Supplementary Note: Sequential substitutions in a nanobody modelled against the TipAS antibiotic-recognition domain

The target was a TipAS antibiotic-recognition domain-containing protein from Actinomycetes, and the chain shown may be one domain of it: MDVMLQGFNDAYEAEVVERWGRAAFEASNQWWHGKSVHQQLDWKSNAEALLTRWREIQEEGHEPDSVVAQEHAAVHLDWFAAIPGTPMHDGDEEKSAAMLLGAADQYESDPDFHLSFGGAAAARFAAAALRSHVQQH
The starting binder was a nanobody, numbered here sequentially along its chain: QVQLVESGGGLVQPGGSLRLSCAASGSISSFTAMGWYRQAPGEQRESVASMLRRYSPLYADSVKGRFTISRDNAKNTVALQMNSLKPEDTAVYYCHAYDLRGGKYYEYWGQGTQVTVSS

The two are predicted to dock like this:
């Protein structure tokens, strides 16, 4: 299970702190617990849709640098930007690029993310598309 | 609910130009992406160009150097300048937008405008 599908609850403290620091965990965790149950379910449903769309694009045979893939990369970045404590939320371009490349590495290598994307091929495609986005911007 | 309305389609000779416009019923400044798809008879709908909120515009390889997408936030419009038109550009052109608000994903489509490139 990964934080993208489960939310920034207390169970993910160690992962979030390791990756982005305690201040980022405190911000995202407070934001998460500030949501109603309905709002948490909506967020999880949108996260599932985000990852499912990566699989659909990959299965349709699009290239990672195609318009459809890069549009979805922009949607993925806006998803991060909605989360307090991320550098995308704060407008820190250098740290945002670093975090996005780190996320791409996790999506490519971590079996929990492979499961969340619905397969390793979809996760690797998303990783390639996100890396392409960083190189072009 | 945002509505998207296309205009500017028509008949033009090969080598000619057209300018498509898409007007939104509300503010477009927060849209993650707003752009154009096209569909020719018997073909799948394909992406043509996209104006991204935070990044440089995207273009399909088939239109690079000939088409230019632009945005006017004051008028809530996105335009597609189409130059050096070819018969293969003949299609219905659809305005399309993505908006991610409060963690909720919204997708909008226009009704389409016909572009015909023929002698």
């Amino acid at each position: 299970m990964d934080v993208m599908l489960q939310g920034f609850n207390d169970a993910y403290e160690a992962e979030v702190v390791e990756r982005w620091g305690r201040a980022a965990f405190e911000a995202s965790n407070q934001w998460w617990h500030g949501k109603s149950v309905h709002q948490q379910l909506d967020w999880k449903s949108n996260a599932e849709a985000l990852l499912t769309r990566w699989r659909e694009i990959q299965e349709e045979g699009h290239e990672p640098d195609s318009v459809v893939a890069q549009e979805h990369a922009a949607v993925h970045l806006d998803w991060f930007a909605a989360i307090p404590g991320t550098p995308m939320h704060d407008g820190d371009e250098e740290k945002s690029a670093a975090m996005l490349l780190g996320a791409a590495d996790q999506y490519e290598s971590d079996p929990d993310f492979h499961l969340s994307f619905g397969g390793a091929a979809a996760a690797r495609f998303a990783a390639a598309a996100l890396r392409s986005h960083v190189q072009q911007h | 609910q945002v509505q998207l309305v296309e205009s500017g389609g028509g008949l033009v000779q090969p080598g000619g130009s057209l300018r498509l416009s898409c007007a939104a019923s509300g503010s477009i400044s927060s849209f993650t992406a707003m752009g154009w798809y096209r569909q020719a008879p018997g073909e799948q709908r394909e992406s043509v160009a996209s104006m991204l909120r935070r990044y440089s515009p995207l273009y399909a390889d088939s239109v690079k150097g000939r088409f230019t997408i632009s945005r006017d936030n004051a008028k809530n419009t996105v335009a597609l300048q189409m130059n050096s038109l070819k018969p293969e550009d003949t299609a219905v052109y659809y305005c399309h937008a993505y908006d991610l608000r409060g963690g909720k994903y919204y997708e909008y489509w226009g009704q389409g405008t016909q572009v015909t490139v023929s002698s």
The structures and every statement about binding below were computed; none was measured.

Trial 1 made the substitution Ser50Trp. Ser50, in CDR2 of the binder, hydrogen-bonded to Glu71 on a target helix and packed against it. The Ser50Trp variant of the binder was predicted to lose affinity, by a large margin, and the starting design was retained. The variant gave no reliable modelled pose, so its contacts cannot be read. A plausible reason is that the large indole did not fit where a small hydroxyl side chain had sat.

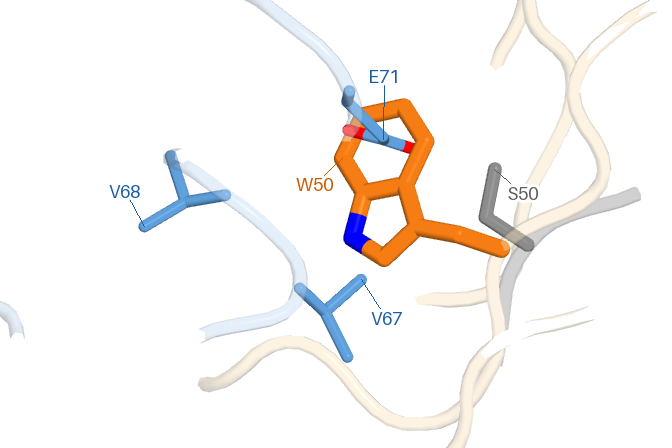
Ser50Trp laid onto the earlier design's pose, near target residues Val67, Val68 and Glu71, with the old side chain gray, the new one orange and the target's residues blue. Here and below, any dashes link polar atoms that lie close in one sampled model; the discussion ignores those that don't recur across predictions.

Trial 2 made the substitution Thr32Arg. Thr32, in CDR1, packed on target Ala74, Val75 and Asp78 and hydrogen-bonded to Asp78. The variant's grip on the target was predicted to be no tighter or looser than before, and the substitution was not carried forward. Arg32 kept only the packing on Val75. Elsewhere, the binder's Tyr105 gained target Arg53 and His72, while Tyr37 lost its hydrogen bond to Glu71, Arg53 of the binder lost its salt bridge with Asp78, and Tyr55 moved off His137. The level result suggests that these changes roughly offset one another.

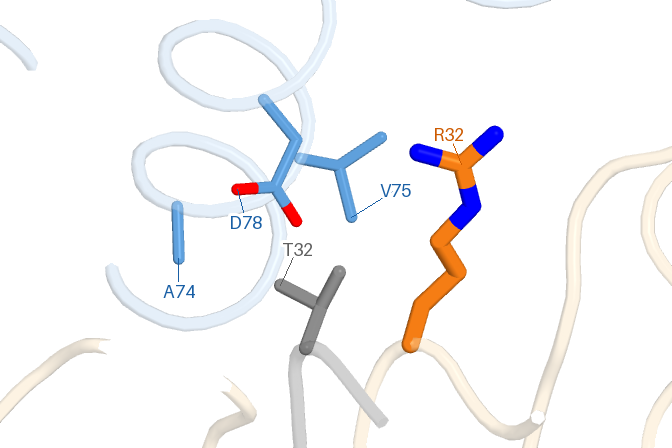
Thr32Arg, with target residues Ala74, Val75 and Asp78.

Trial 3 combined Arg53Trp and Tyr55Thr, both in CDR2. Arg53 formed a salt bridge with target Asp78, and Tyr55 packed on target Ala74, Leu77, His133 and His137. The pair was predicted to disfavor complex formation strongly, so neither substitution was kept. No dependable pose was obtained. The loss of a positive charge facing Asp78 and of an aromatic ring may both have contributed, but the trial cannot separate them.

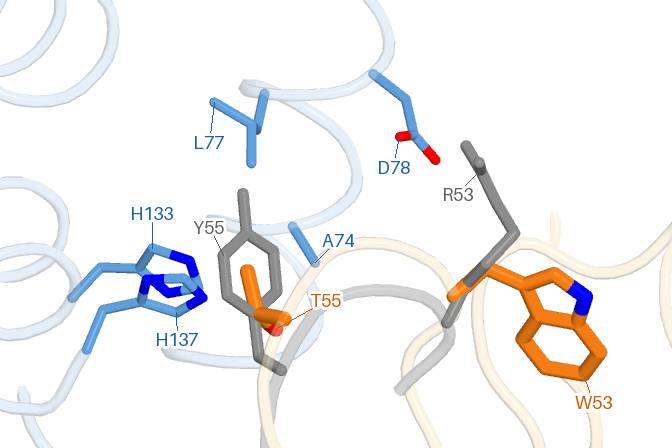
Tyr55Thr and Arg53Trp, with target residues Ala74, Leu77, Asp78, His133 and His137.

Trial 4 combined Ser50Arg in CDR2 with Leu100Arg in CDR3. Ser50 hydrogen-bonded to and packed on target Glu71, while Leu100 packed on target Asp78 and Trp79. Incorporating both was predicted to reduce affinity greatly, and the best design so far stood unchanged. The model again settled on no trustworthy pose. Replacing a nonpolar side chain beside Trp79 with a charged one may have been costly, though the share of each substitution is unknown.

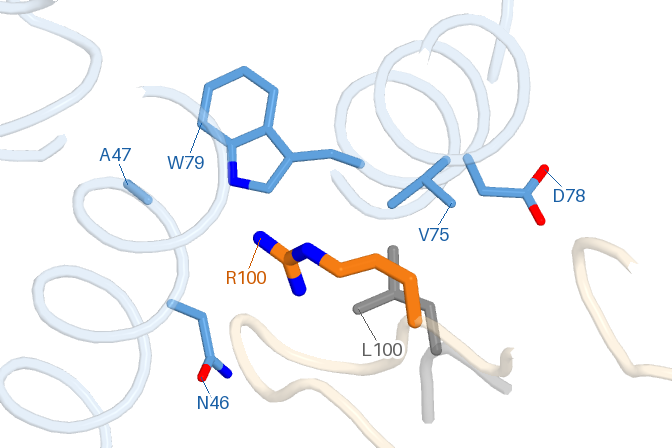
Leu100Arg laid onto the earlier design's pose, with target residues Asn46, Ala47, Val75, Asp78 and Trp79.

Trial 5 combined Tyr55Met and Leu58Phe, both in CDR2. Tyr55 packed on target Ala74, Leu77, His133 and His137, and Leu58 on target Val67, Gln70 and Glu71. Predicted binding strength for the double variant seemed level with that of the best design so far, which was kept. Met55 packed on His133, Gln136 and His137, and Phe58 on Gln70 and Gln136. Thr32 lost its packing on Asp78, and Leu52 its packing on Ala74. Both new side chains are largely nonpolar, which may be why the exchange was tolerated.

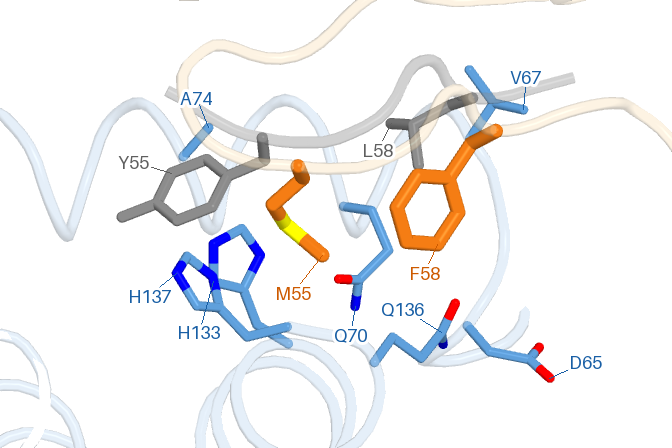
Tyr55Met and Leu58Phe, with target residues Asp65, Val67, Gln70, Ala74, His133, Gln136 and His137.

Trial 6 made the substitution Tyr59Leu. Tyr59, at the end of CDR2, made only marginal contact with target Val67. The Tyr59Leu variant was predicted to keep its affinity, and the substitution was not adopted. Leu59 grazed Val67 just as lightly. In CDR3, Tyr105 gained packing on target Asn46 while Leu100 lost Trp79. A side chain with so little contact probably had little to contribute in either form.

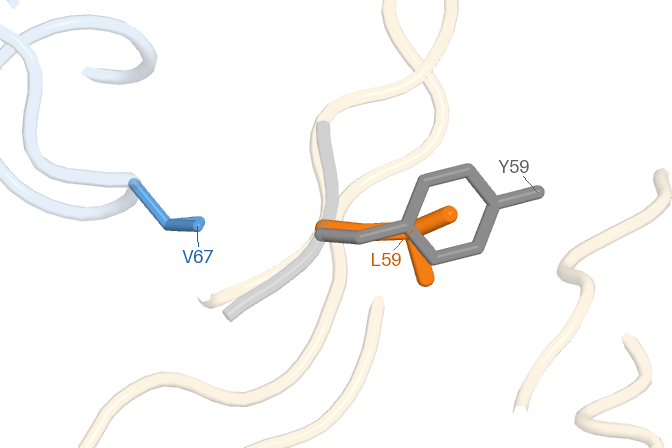
Tyr59Leu, with target residue Val67.

Trial 7 made the substitution Arg54Lys. Arg54, in CDR2, formed a salt bridge with target Asp78. The variant's grip on the target was predicted to be tighter than before, and Lys54 was carried forward. Lys54 formed the same salt bridge, consistent with a need for positive charge near Asp78. The contacts do not show why lysine should surpass arginine.

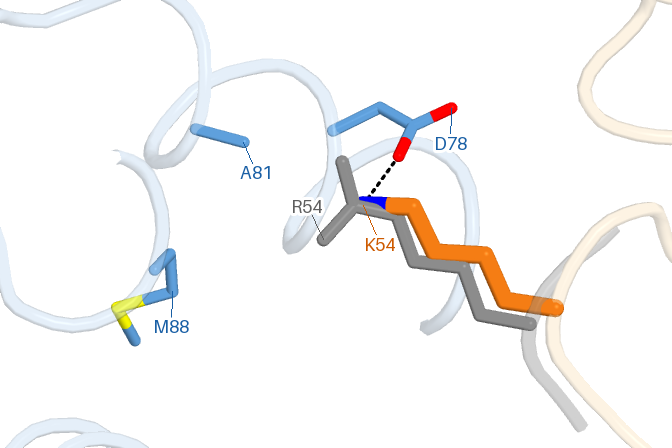
Arg54Lys, with target residues Asp78, Ala81 and Met88.

Trial 8 combined Met34Ile in CDR1 with Ser56Lys in CDR2. Met34 had no steady contact with the target, and Ser56 only brushed target His137. The pair was predicted to favor complex formation relative to the best design so far, and both substitutions were carried forward. Ile34 still made no steady contact, and Lys56 lightly touched Gln136. The binder's Tyr37 gained packing on target Val68. These small changes hardly explain the improvement, which cannot be assigned to either substitution.

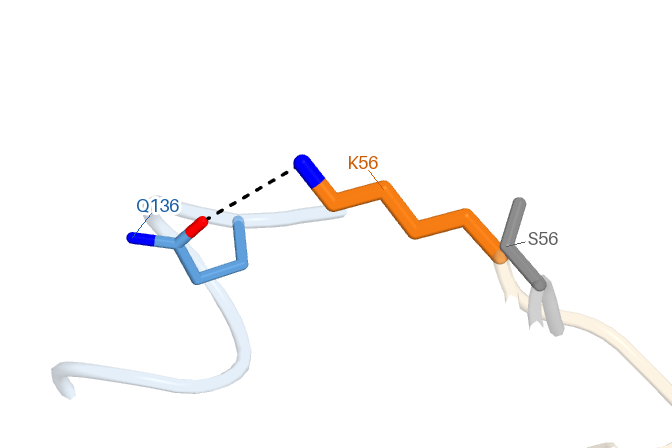
Ser56Lys, with target residue Gln136.

Trial 9 made the substitution Tyr98Leu. Tyr98, in CDR3, packed on target Glu71 and Val75. Incorporating Tyr98Leu was predicted to boost affinity, and Leu98 was carried forward. Leu98 packed on the same two residues, and neighboring Leu100 gained Val75. Against this, Thr32 lost packing on Asp78, Lys54 lost its salt bridge with Asp78, and Tyr55 lost Ala74. A compact nonpolar side chain may suit Val75 better than a phenol, although the contacts lost elsewhere leave the gain only partly explained.

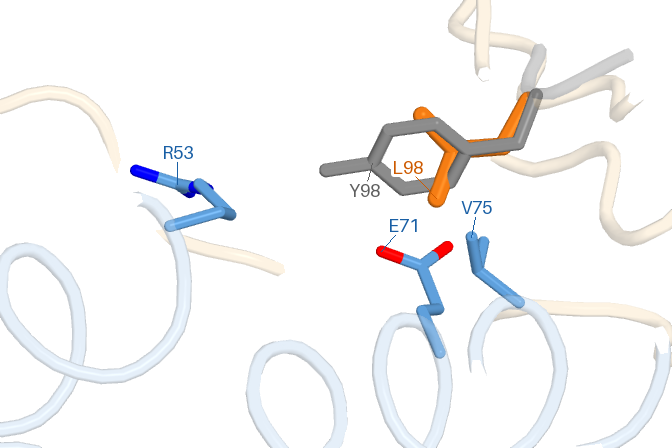
Tyr98Leu, with target residues Arg53, Glu71 and Val75.

Trial 10 made the substitution Leu58Ile. In the best design so far, Leu58 packed on target Val67 and Gln70. Predicted binding strength for the variant seemed level with that design's, and Leu58 was retained. Ile58 packed on the same two residues, as might be expected of a side chain of equal size and similar nonpolar character.

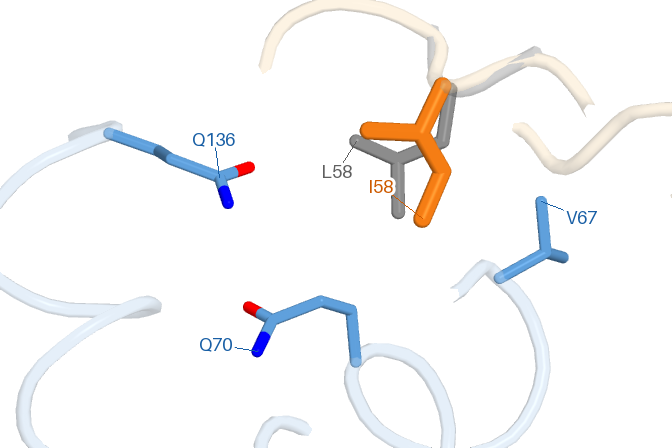
Leu58Ile, with target residues Val67, Gln70 and Gln136.

Trial 11 combined Ala33Val in CDR1 with Leu58Phe in CDR2. Ala33 packed on target Glu71, and Leu58 on target Val67 and Gln70. The double variant was predicted to lose affinity, by a large margin, and was set aside. Val33 still packed on Glu71, while Phe58 exchanged Val67 for Gln136. Thr32 gained Asp78, Tyr37 gained packing on Glu71, and Leu52 gained Gln70, but Leu98 lost Glu71 and Leu100 lost Val75. Phe58 had been tolerated alongside Met55 in trial 5, so the added bulk at position 33 is a possible cause, though not an isolated one.

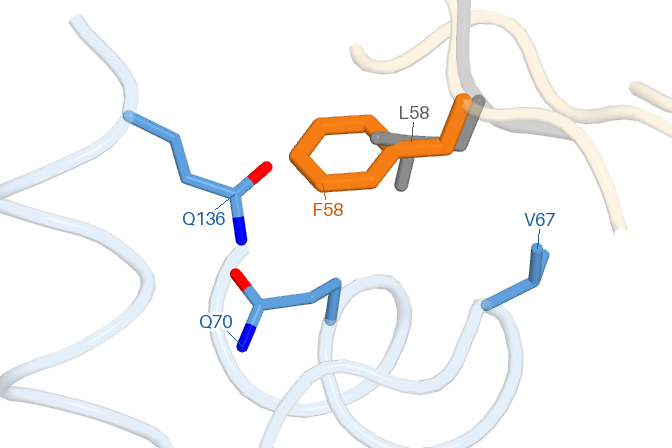
Leu58Phe, with target residues Val67, Gln70 and Gln136.

Trial 12 made the substitution Leu100Lys. Leu100 packed on target Val75, Asp78 and Trp79. The variant's grip on the target was predicted to be looser than before, and Leu100 was kept. Lys100 only skimmed Asp78 and Ala82. The backbone of Gly103 gained a hydrogen bond to target Asn46, and Tyr105 gained packing on Asp78, but Leu98 lost Val75. The likely reason is that a charged side chain could not replace nonpolar packing on Val75 and Trp79, even with Asp78 close by.

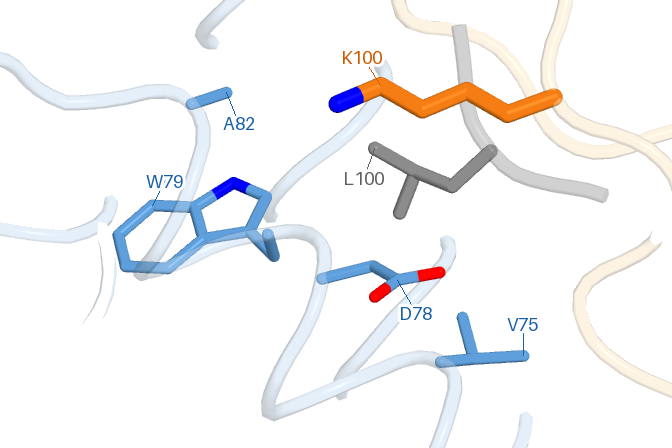
Leu100Lys, with target residues Val75, Asp78, Trp79 and Ala82.

Trial 13 made the substitution Tyr55Ser. Tyr55 now packed on target His133 and His137. The substitution was predicted to leave complex formation essentially unaffected, and Tyr55 was retained. Ser55 gave up the packing but hydrogen-bonded to His137, a polar contact that may have compensated for the missing ring.

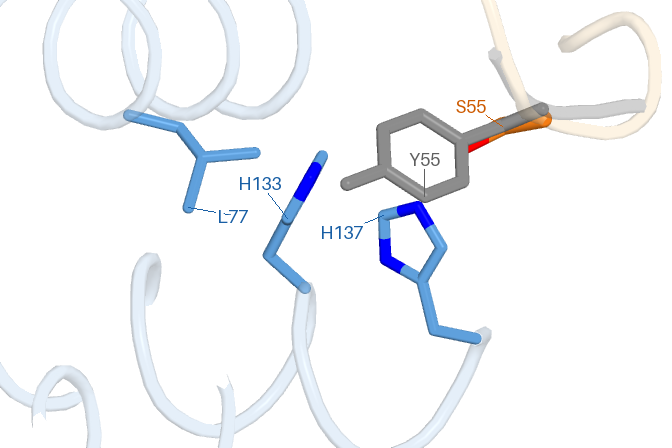
Tyr55Ser, with target residues Leu77, His133 and His137.

Trial 14 made the substitution Gly103Trp. Gly103, in CDR3, lay in light contact with target Trp43, Asn46 and Trp79. Incorporating Gly103Trp was predicted to reduce affinity, and Gly103 stayed. Trp103 packed on Trp31, Trp43, Asn46, Trp79 and Ala82 of the target. Lys54 regained its salt bridge with Asp78 and Tyr55 gained Leu77, while Leu100 lost Val75. More contact did not bring stronger predicted binding; the bulk of the indole may have carried a cost that the contacts do not reveal.

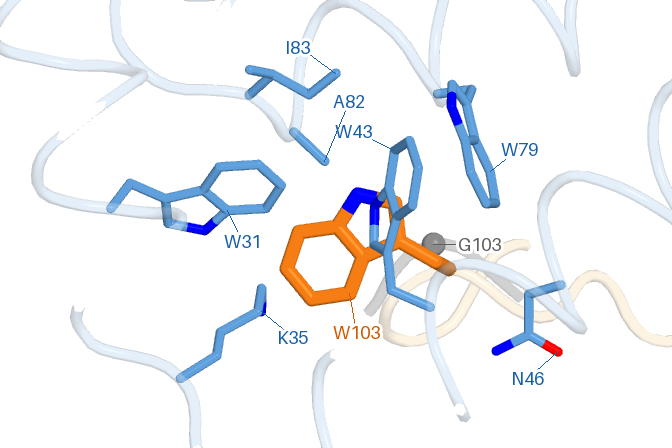
Gly103Trp, with target residues Trp31, Lys35, Trp43, Asn46, Trp79, Ala82 and Ile83.

Trial 15 combined Ser50Arg and Leu58Trp, both in CDR2. Ser50 hydrogen-bonded to and packed on target Glu71, and Leu58 packed on target Val67 and Gln70. Predicted binding strength for the double variant seemed far lower than for the best design so far, which remained in place. Arg50 packed on Val67 and Glu71 and formed a salt bridge with Glu71, whereas Trp58 kept only Val67. Tyr37 lost both Val68 and its hydrogen bond to Glu71, and Ser47 lost Val67. The two large side chains may have crowded out these neighbors, outweighing the new charge pairing.

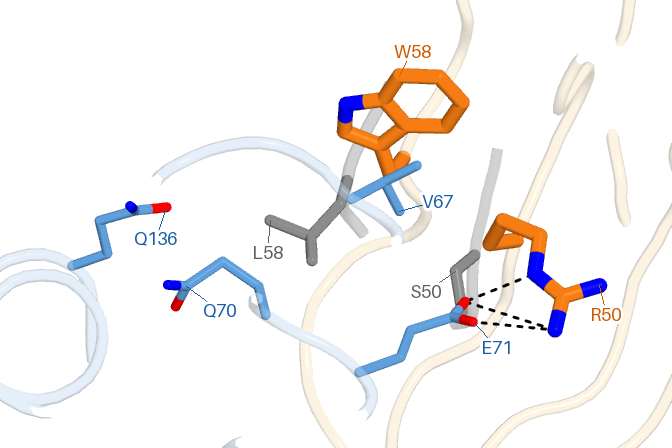
Ser50Arg and Leu58Trp, with target residues Val67, Gln70, Glu71 and Gln136.

Trial 16 combined Ser50Pro in CDR2 with Tyr105Phe in CDR3. Ser50 made its hydrogen bond and packing contact with target Glu71, and Tyr105 packed on target Arg53 and Val75. The double variant was predicted to lose affinity, again by a large margin, and was not adopted. Pro50 packed on Val67 and Glu71 without the hydrogen bond. Phe105 kept Val75, lost Arg53 and made a backbone hydrogen bond to Asn46. Thr32 gained Asp78 and Ser47 gained Val68, but Tyr37 lost Val68, and Leu98 and Leu100 both lost Val75. Proline's inability to replace serine's hydroxyl may have mattered, though Tyr105Phe cannot be excluded.

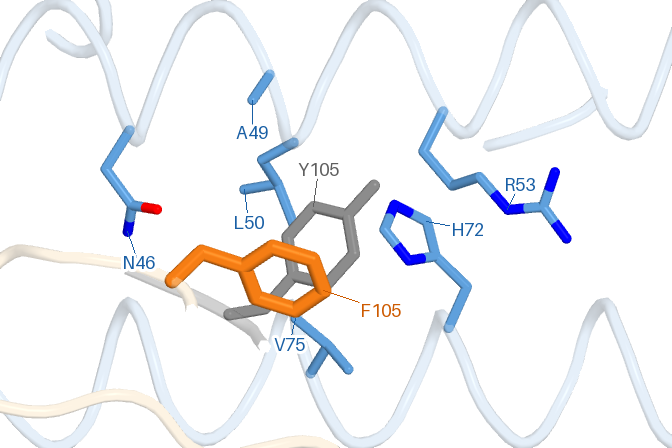
Tyr105Phe, with target residues Asn46, Ala49, Leu50, Arg53, His72 and Val75.

The overall best was therefore the design from trial 9, carrying Arg54Lys, Met34Ile, Ser56Lys and Tyr98Leu, with predicted binding far stronger than that of the starting binder: QVQLVESGGGLVQPGGSLRLSCAASGSISSFTAIGWYRQAPGEQRESVASMLRKYKPLYADSVKGRFTISRDNAKNTVALQMNSLKPEDTAVYYCHALDLRGGKYYEYWGQGTQVTVSS

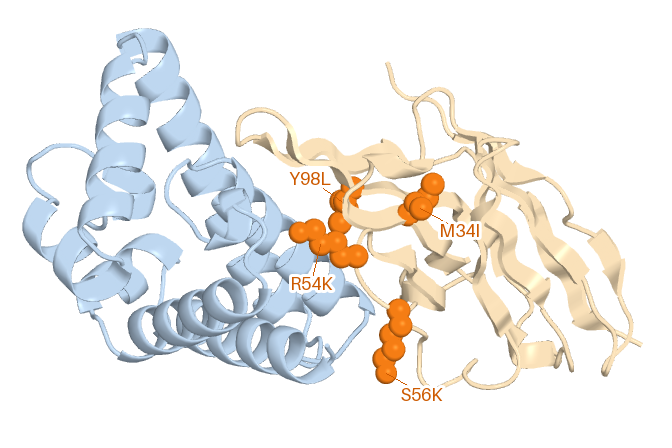
The whole final complex, with the target pale blue, the binder pale orange and the side chains that differ from the start shown as orange spheres.

Taken together, the predictions favor a binder that presents a small polar side chain at position 50 for target Glu71. Tryptophan alone was strongly disfavored there, and arginine and proline fared badly in combinations. At position 100 they favor a nonpolar side chain against Val75 and Trp79, since lysine alone weakened predicted binding. Leucine was preferred to tyrosine at position 98, also beside Val75. Positive charge at positions 53 and 54 suits Asp78, with lysine favored over arginine at 54; the case for Arg53 rests on its modelled salt bridge and one combined trial. Position 58 accepted leucine or isoleucine against Val67 and Gln70, while larger aromatics there gave mixed results in combinations. Position 55 was permissive, as serine matched tyrosine near His133 and His137, and Thr32 and Tyr59 could also change without a clear predicted effect. Bulk is best avoided at position 103, and perhaps at position 33, where valine was tried only with a second substitution. Additional contacts or a new salt bridge did not guarantee better predicted binding when neighboring contacts were lost.